A valine in a short loop of the target sits where the two chains of the starting antibody meet, with the heavy chain around its side chain and the light chain hydrogen-bonded to its backbone. The target is UPF0235 protein KC929_02990 from a Patescibacteria bacterium, possibly just one domain of it, and the binder is an antibody Fv.

Target sequence: MENKIRIAVRVQPNARVNRVEKVGVVSYRVMTTASPEAGKANQAVIKLLAKHLGVAASLITLISGGNARDKVFQIQT

Starting design: VH: EVQLVESGGGLVQPGGSLRLSCAASGFTFRNYVMHWVRQAPGKGLEWVAVILAIFGETAYADSVKGRFTISADTSKNTAYLQMNSLRAEDTAVYYCARYDLDINFALAYWGQGTLVTVSS VL: DIQMTQSPSSLSASVGDRVTITCRASQDIFSFLAWYQQKPGKAPKLLIYSASNLASGVPSRFSGSGSGTDFTLTISSLQPEDFATYYCQQFLIEPWTFGQGTKVEIK

Here is the predicted structure of the unmutated complex.
Amino acid sequence: MENKIRIAVRVQPNARVNRVEKVGVVSYRVMTTASPEAGKANQAVIKLLAKHLGVAASLITLISGGNARDKVFQIQT
Amino acid sequence: EVQLVESGGGLVQPGGSLRLSCAASGFTFRNYVMHWVRQAPGKGLEWVAVILAIFGETAYADSVKGRFTISADTSKNTAYLQMNSLRAEDTAVYYCARYDLDINFALAYWGQGTLVTVSS
Amino acid sequence: DIQMTQSPSSLSASVGDRVTITCRASQDIFSFLAWYQQKPGKAPKLLIYSASNLASGVPSRFSGSGSGTDFTLTISSLQPEDFATYYCQQFLIEPWTFGQGTKVEIK
Repeated sequence: MENKIRIAVRVQPNARVNRVEKVGVVSYRVMTTASPEAGKANQAVIKLLAKHLGVAASLITLISGGNARDKVFQIQT
Repeated sequence: EVQLVESGGGLVQPGGSLRLSCAASGFTFRNYVMHWVRQAPGKGLEWVAVILAIFGETAYADSVKGRFTISADTSKNTAYLQMNSLRAEDTAVYYCARYDLDINFALAYWGQGTLVTVSS
Repeated sequence: DIQMTQSPSSLSASVGDRVTITCRASQDIFSFLAWYQQKPGKAPKLLIYSASNLASGVPSRFSGSGSGTDFTLTISSLQPEDFATYYCQQFLIEPWTFGQGTKVEIK
């Protein structure tokens, strides 16, 4: 069996703060000061999620929603 | 090969308690999100509770908060629903369900259900 | 909570008909929607996930479309085995609510 879980993330780029808010068991809202451009927000979101979840950032990958506000990330567990 | 089997349903009086079990096989329970969904006779589906076993996270429908507790024993690949202070409106078939790793946010696997009847 | 409203509540159709069932969310759920089929006395079966993706083993006559608040399940040519109740469910925000169901009866 694979050791993975997927989470839904709503991203607010260009926010005044960096913040992770849990909105469900597998759902998060992430605010980041990073811009929405060229994957900068995605990289910032991965770092914030890693810190919040207590997992290494290398275990978190974007599965869908690259330039969209609603994204799916996979966590290797 | 994935299998979910519910058990523990039965007839219970109002105010009583019952514990449902969902035995899982064909996957590692710790890595999955497990749900309980119920269906009153002749009615639609109602989501009841969820557990994400690896992080120990749980959530409940408002209709059961404070009365029902979802838990898991990952060494036995089993989820539980402890139901206390049962009411007539809790009468339903209770299903456990989970999603597949490759399916985002849908319940791909369902058990056969176990009937709980709350009646005097 | 996000309310999910299905239309119609029931319908009758003939074998071979094109059947369309709609589901409306009370707020934007993007594509976090699933469709299930349930036959009497049986557990629900997943048909469609993420609004438009066909689940494994589901006949190609089933399709899903929509995003945002308005979603559609289509059966392109109704078969006798498609007599069932159909439910949508949103997966964006807990509680993960179901629609009230649509019963499809074969004439």

Every structure and outcome here is a model's prediction, and none has been measured. Numbering runs sequentially along each chain. Antibody residues are marked heavy or light, while unmarked ones, like that valine, V25, belong to the target.

## Candidate 1: a tyrosine in CDR-H1

On this prediction, heavy T to L at position 28 and V to Y at position 33 leave binding about the same. Heavy L28 rests against M1, as the threonine does. Heavy V33 only grazes I5 and V26, whereas the longer tyrosine reaches R6, V25 and V26 and hydrogen-bonds to the R6 backbone. Meanwhile heavy L101 loses K4, which may offset the gain. The starting design stays.

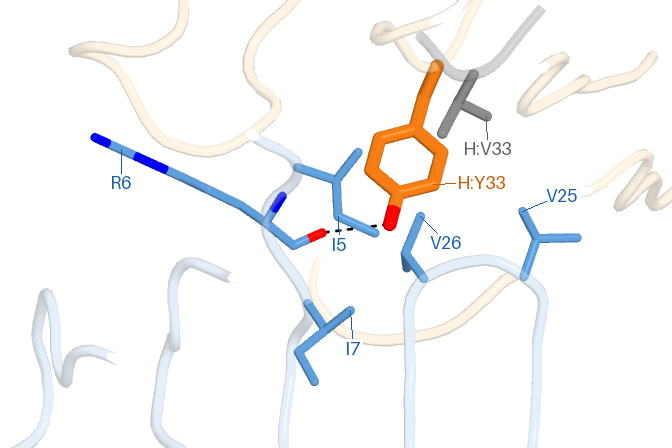
Heavy V to Y at position 33 near I5, R6, V25 and V26, with the old side chain gray, the new one orange and the target blue. In every panel, a dashed line is a polar contact in that particular model; some don't hold up in repeat predictions, and the text doesn't count them.

## Candidate 2: acids in the heavy loops

The modelled effect of heavy G to D at position 26 and L to E at position 101 is neutral. Heavy position 26, in CDR-H1, makes no lasting contact either way. In CDR-H3, heavy L101 lies against E2 and K4. The glutamate keeps K4 and trades E2 for a backbone hydrogen bond with R6, apparently an even exchange.

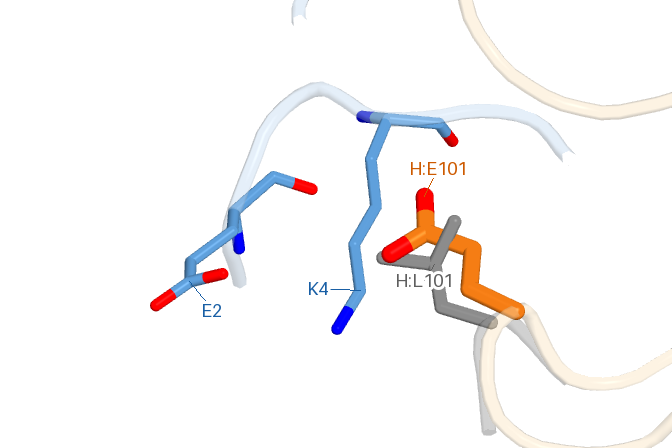
Heavy L to E at position 101, beside E2 and K4.

## Candidate 3: the aromatic residues

A first look at heavy F to H at position 27 and F to W at 105, with light F to Y at 32 and E to L at 94: they seem to hurt predicted binding badly. Heavy F27 has no steady contact, but heavy F105 in CDR-H3 covers R6, I7, A8, V26 and V72, and light F32 in CDR-L1 meets A8, D70 and V72. Light E94 in CDR-L3 hydrogen-bonds to the V25 backbone. The model cannot place this candidate reliably, so crowding by the larger rings is only a guess.

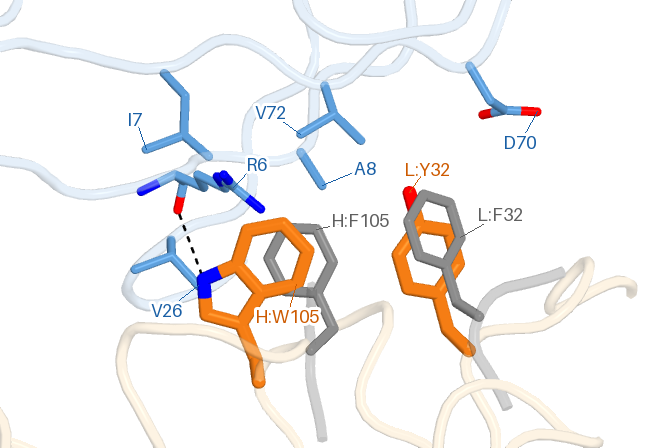
Heavy F to W at position 105 and light F to Y at position 32, near R6, A8, V26, D70 and V72.

## Candidate 4: changing charge and size

With heavy Y to R at position 32, L to K at 52 and F to L at 105, plus light E to W at 94, predicted engagement falls far below the best design so far. Heavy Y32 starts out just brushing E2, while heavy L52 in CDR-H2 sits against I5 and V25, an oily setting that may suit lysine poorly. Heavy F105 and light E94 are replaced too. With no dependable structure, the blame cannot be divided.

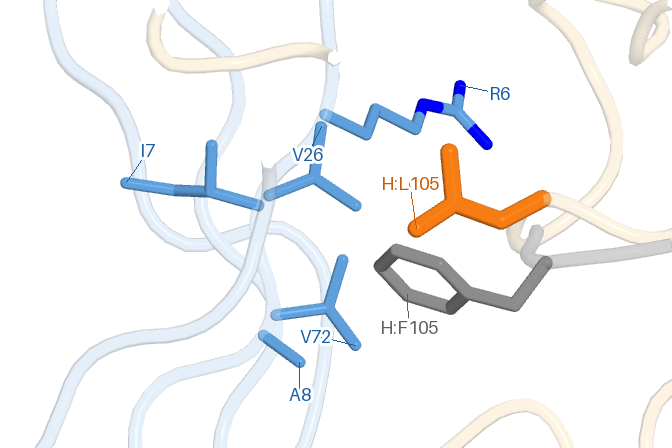
Heavy F to L at position 105, laid onto the earlier design's pose, near R6, A8, V26 and V72.

## Candidate 5: around the valine loop

The short version for heavy L to I at position 52, A to L at 59 and Y to D at 99, with light F to M at 30: likely worse binding. Heavy A59 and Y99 lightly touch V25 and V26 respectively, and light F30 lies against R10 and D70. The new arrangement is uncertain, but reshaping the valines' surroundings and putting an acid nearby could plausibly spoil the fit.

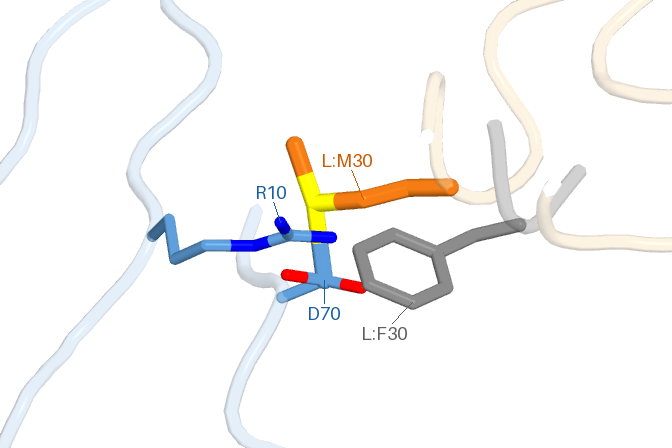
Light F to M at position 30, beside R10 and D70.

## Candidate 6: charges in CDR-H2

For heavy I to R at position 54 and E to L at 57, the model expects binding to hold. The arginine keeps the isoleucine's contact with T77 and adds I5. Heavy L57 still touches V25 but cannot form the glutamate's salt bridge with K22. Elsewhere, light E94 gains a backbone hydrogen bond with V23 and heavy L101 loses E2. The K22 bridge looks dispensable, at least in this combination.

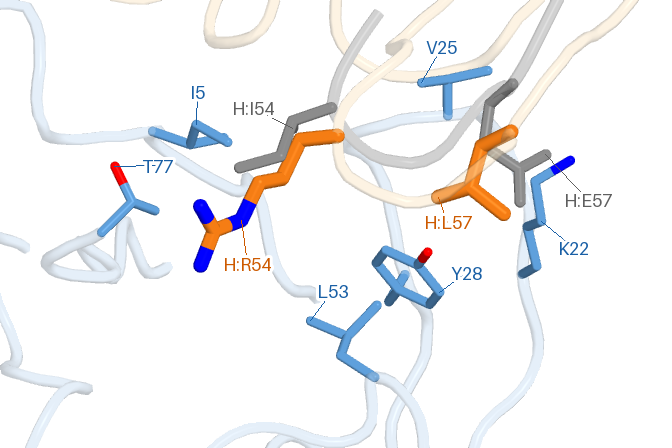
Heavy I to R at position 54 and E to L at position 57, near I5, K22, V25 and T77.

## Candidate 7: CDR-H1, CDR-H3 and CDR-L1

As computed, heavy N to Y at position 31, D to S at 102 and F to K at 105, with light F to L at 30, would weaken binding. Beforehand, heavy N31 hydrogen-bonds to T77 and heavy D102 skims R6. The new contacts cannot be trusted. One suspect is heavy K105, which would bring a positive charge to a mostly nonpolar patch next to R6.

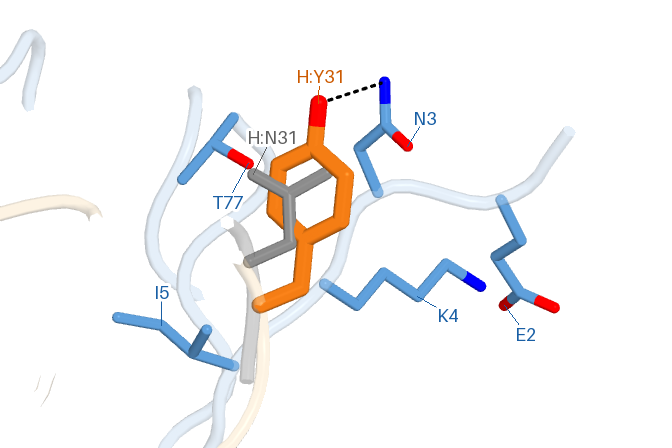
Heavy N to Y at position 31, near E2, N3, K4 and T77.

## Candidate 8: aliphatic chains for rings

The predicted effect of heavy F to I at position 105 and light F to L at 32 is detrimental. The original rings share A8 and V72, and the model finds no convincing placement without them. Both replacements are hydrophobic, so the loss may reflect shape: a flat ring can cover a strand surface that a smaller, branched chain cannot.

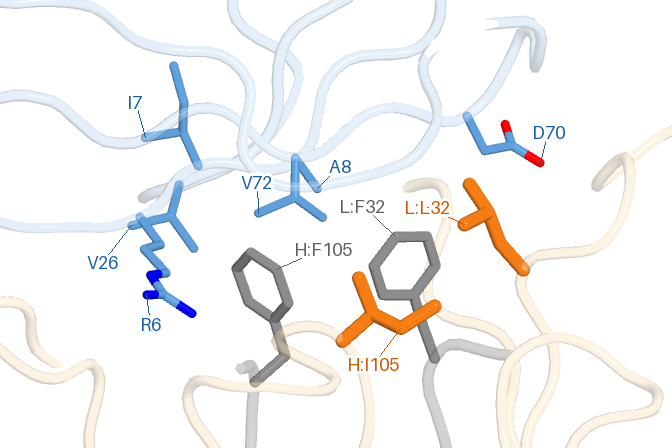
Heavy F to I at position 105 and light F to L at position 32, near A8, V26, D70 and V72.

## Candidate 9: near the target's N-terminus

Taken together, heavy G to L at position 26, Y to V at 32 and L to R at 101, with light F to I at 32, seem binding-neutral in the model. Heavy L26 makes no steady contact, and heavy V32 settles against E2. Heavy R101 keeps E2 and K4 and adds a backbone hydrogen bond with R6, while heavy R98 gains a salt bridge with E2.

Against that, light I32 only grazes A8, and light W96 loses V26. The light-chain ring can evidently go here, which hints that heavy F105 is the greater loss in candidate 8.

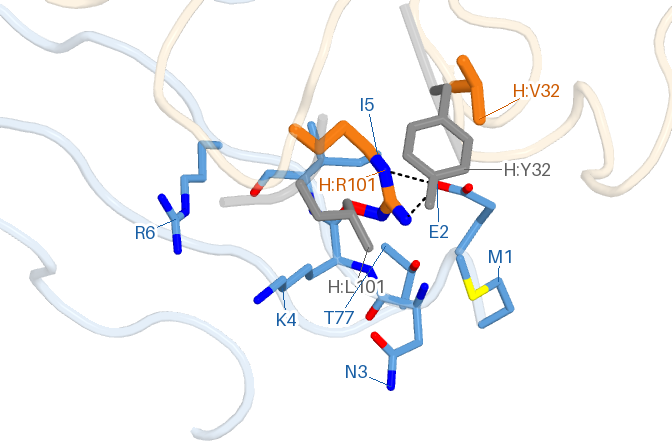
Heavy L to R at position 101 and Y to V at position 32, near E2, K4 and R6.

## Candidate 10: the C-terminal threonine

With heavy N to E at position 31 and I to L at 54, modelled engagement is reduced. Both original residues contact T77, the asparagine through a hydrogen bond and the isoleucine through packing. Disturbing them together may loosen this edge, but the predicted complex is too uncertain to implicate either substitution alone.

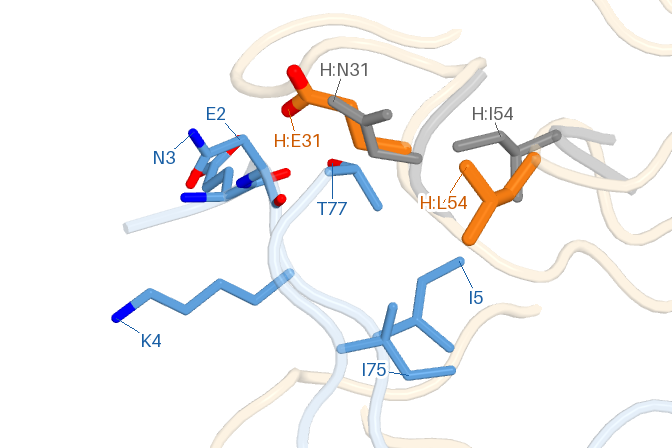
Heavy N to E at position 31 and I to L at position 54, near N3, K4, I5 and T77.

## Candidate 11: an arginine in CDR-H1

In brief, heavy Y to R at position 32 and light F to L at 30 likely leave binding unchanged. Where the tyrosine hardly reaches E2, the arginine forms a salt bridge with it and hydrogen-bonds to the K4 backbone. Light L30 keeps D70 but gives up R10. Being tolerated here, these substitutions are unlikely to be the sole causes of the drops in candidates 4 and 7.

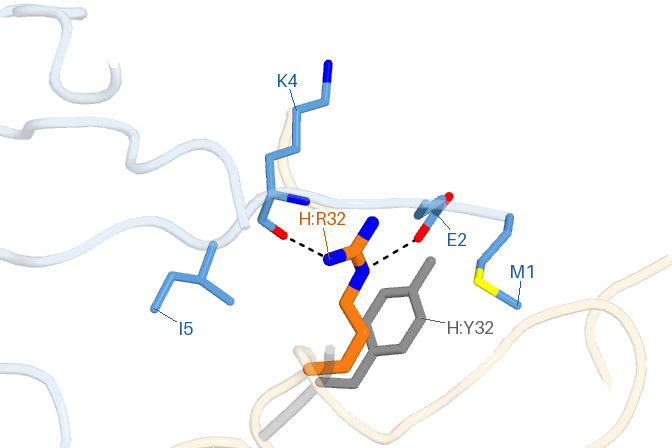
Heavy Y to R at position 32, near M1, E2 and K4.

## Candidate 12: the rim of the site

For heavy F to E at position 27 and A to S at 59, binding is expected to stay level. Neither residue at heavy position 27 engages the target steadily, and the serine brushes V25 just as the alanine does. Heavy R30 picks up M1 while heavy E57 loses its packing against K22, small shifts that fit the outcome.

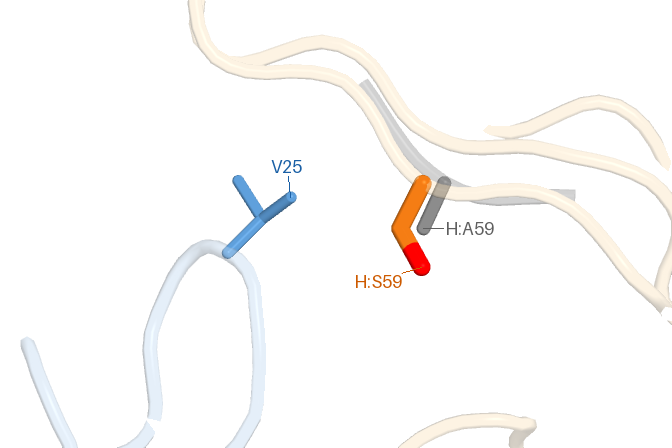
Heavy A to S at position 59, beside V25.

## Candidate 13: a shorter acid

On this prediction, heavy E to D at position 57 and N to V at 104 make no real difference to binding. The aspartate still pairs with K22 and touches V25. In CDR-H3, heavy V104 keeps the asparagine's contact with V72 but cannot supply its hydrogen bond to R6. The starting design remains the best design so far.

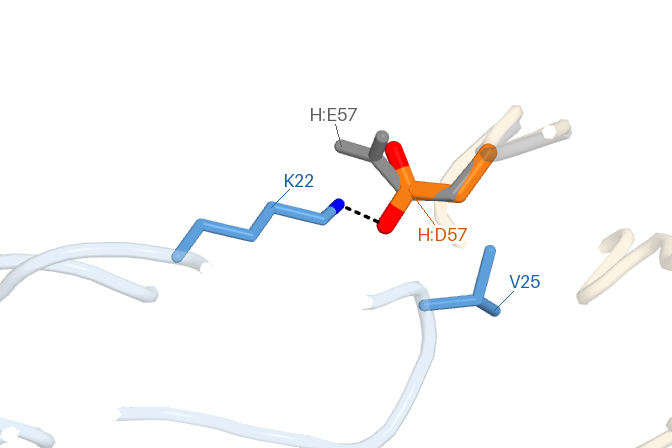
Heavy E to D at position 57, beside K22 and V25.

## Candidate 14: aspartates on both chains

The computed effect of heavy E to D at position 57 and light L to D at 92 is favorable. Heavy D57 again holds K22 and V25. Light L92, in CDR-L3, offers only a backbone hydrogen bond with S27, whereas the aspartate forms salt bridges with R10 and R29. Heavy V33 also closes on V25 and V26, light F30 reaches R69, and light W96 loses V26.

Since heavy D57 is part of a neutral pair in candidate 13, the acid between the arginines is the likelier source of the gain. Both substitutions carry forward.

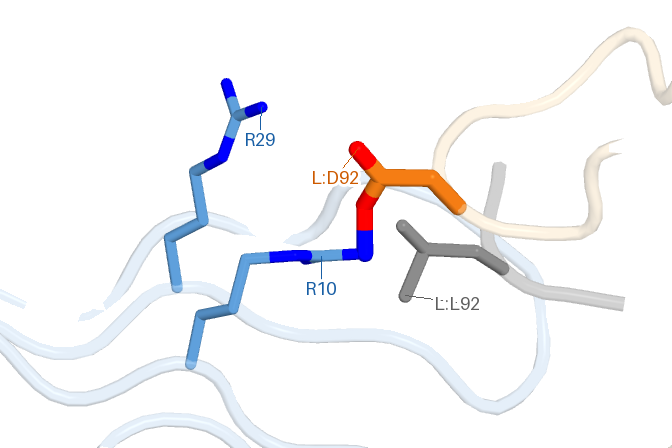
Light L to D at position 92, beside R10 and R29.

## Candidate 15: resizing hydrophobic side chains

A quick pass on heavy T to V at position 28, I to V at 54, F to L at 55 and F to W at 105: they seem to hurt predicted binding. Heavy V28 keeps M1, but the smaller heavy V54 and L55 draw back from T77 and I5 respectively. Heavy W105, despite its size, keeps only A8 and V72, losing R6, I7 and V26. New contacts from heavy R30 to N3 and light I93 to V23 apparently fail to compensate. Candidate 14 stays ahead.

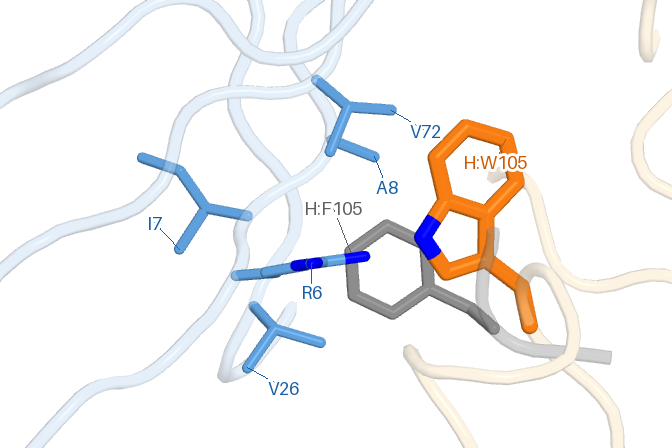
Heavy F to W at position 105, near R6, I7, A8, V26 and V72.

## Candidate 16: one ring in, one ring out

With heavy D to Y at position 102 and light F to S at 30, predicted engagement improves on the best design so far. Light F30 lies against R10 and R69; the small, polar serine instead hydrogen-bonds to D70, and light I93 gains V23. Heavy D102 has by now formed a salt bridge with R6, which the tyrosine replaces with a faint touch. These contacts do not clearly explain the gain. Both substitutions are kept.

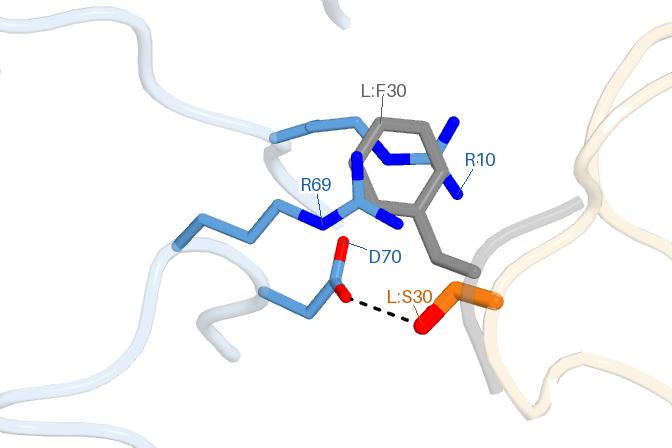
Light F to S at position 30, near R10, R69 and D70.

## Candidate 17: both ends of the interface

The short version for heavy N to E at position 31 and F to L at 55, with light F to W at 32 and I to E at 93: likely better binding. Light E93 keeps the isoleucine's contact with V23 and turns its contact with R29 into a salt bridge. The broader light W32 adds A8 to D70. Heavy E31 trades hydrogen bonds with E2 and T77 for one to the K4 backbone, and lies against N3. Heavy L55 loosens its hold on I5.

Around them, heavy I54 moves from T77 to N3, heavy L52 gains V26, and heavy F105 loses R6 and I7. Heavy E31 and L55 each appear in an earlier, weaker candidate, so context probably matters and no single substitution earns the credit. All carry forward.

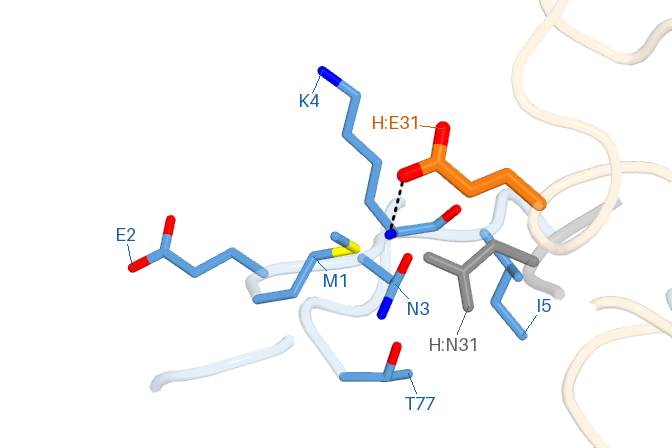
Heavy N to E at position 31, near E2, N3, K4 and T77.

## Candidate 18: acids on the light chain

For light D to E at position 28 and D to S at 92, the model expects binding to fall. In CDR-L1, the longer glutamate forms a salt bridge with R10, which light D28 scarcely reaches. But light S92 gives up the aspartate's bridges to R10 and R29, and only brushes V23 and R29. An acid that reaches both arginines seems worth more than one at the edge.

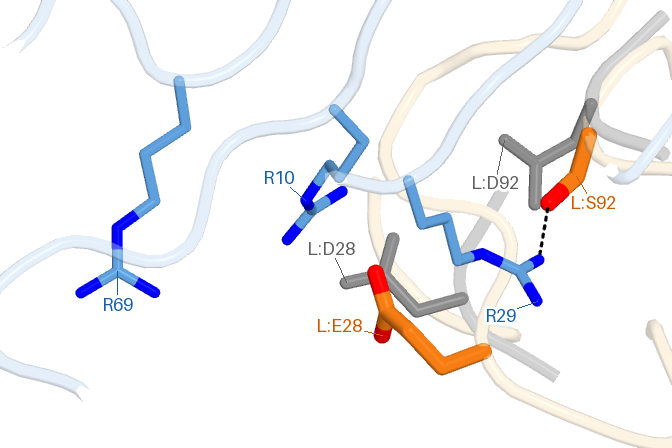
Light D to S at position 92 and D to E at position 28, near R10, R29 and R69.

## What this target wants

Candidate 17 is the best overall, with a confidently modelled interface and predicted binding far better than the start. It carries heavy E31, L55, D57 and Y102, and light S30, W32, D92 and E93.

Final design: VH: EVQLVESGGGLVQPGGSLRLSCAASGFTFREYVMHWVRQAPGKGLEWVAVILAILGDTAYADSVKGRFTISADTSKNTAYLQMNSLRAEDTAVYYCARYDLYINFALAYWGQGTLVTVSS VL: DIQMTQSPSSLSASVGDRVTITCRASQDISSWLAWYQQKPGKAPKLLIYSASNLASGVPSRFSGSGSGTDFTLTISSLQPEDFATYYCQQFDEEPWTFGQGTKVEIK

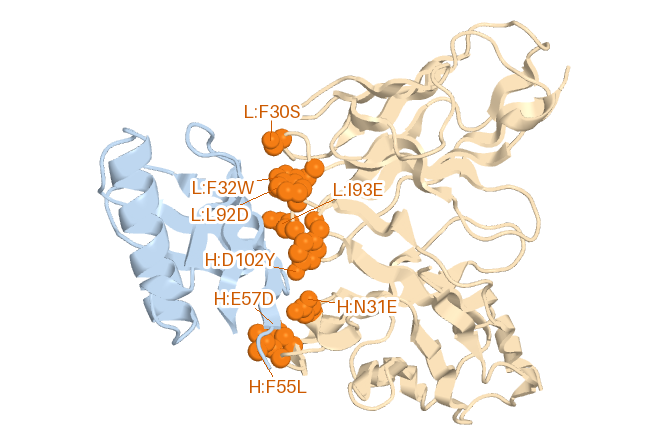
The final complex, with the target pale blue, the binder pale orange and side chains that differ from the start as orange spheres.

The predictions favor negative charge in CDR-L3 facing R10 and R29. Light D92 has the best support, and light E93 joins it at R29. Light E94 holds the backbone of V23 and V25, and heavy D57 pairs with K22, though that bridge appears less important.

They also favor a largely hydrophobic cradle for V25 and V26, built from heavy V33, V50, L52, Y99 and L101. Along the strands, the best design puts rings against V72 and A8, from heavy F105 and light W32, and a small polar side chain, light S30, against D70. Heavy E31 and Y102 hydrogen-bond to the K4 backbone.

The model argues against removing the acid at light position 92 or replacing heavy F105, heavy L52 or light E94. Every candidate that does so fares worse, although always alongside other substitutions. Extra salt bridges to E2 bring no evident predicted gain, and neither do changes at heavy positions 26 and 27, which make no steady contact with the target.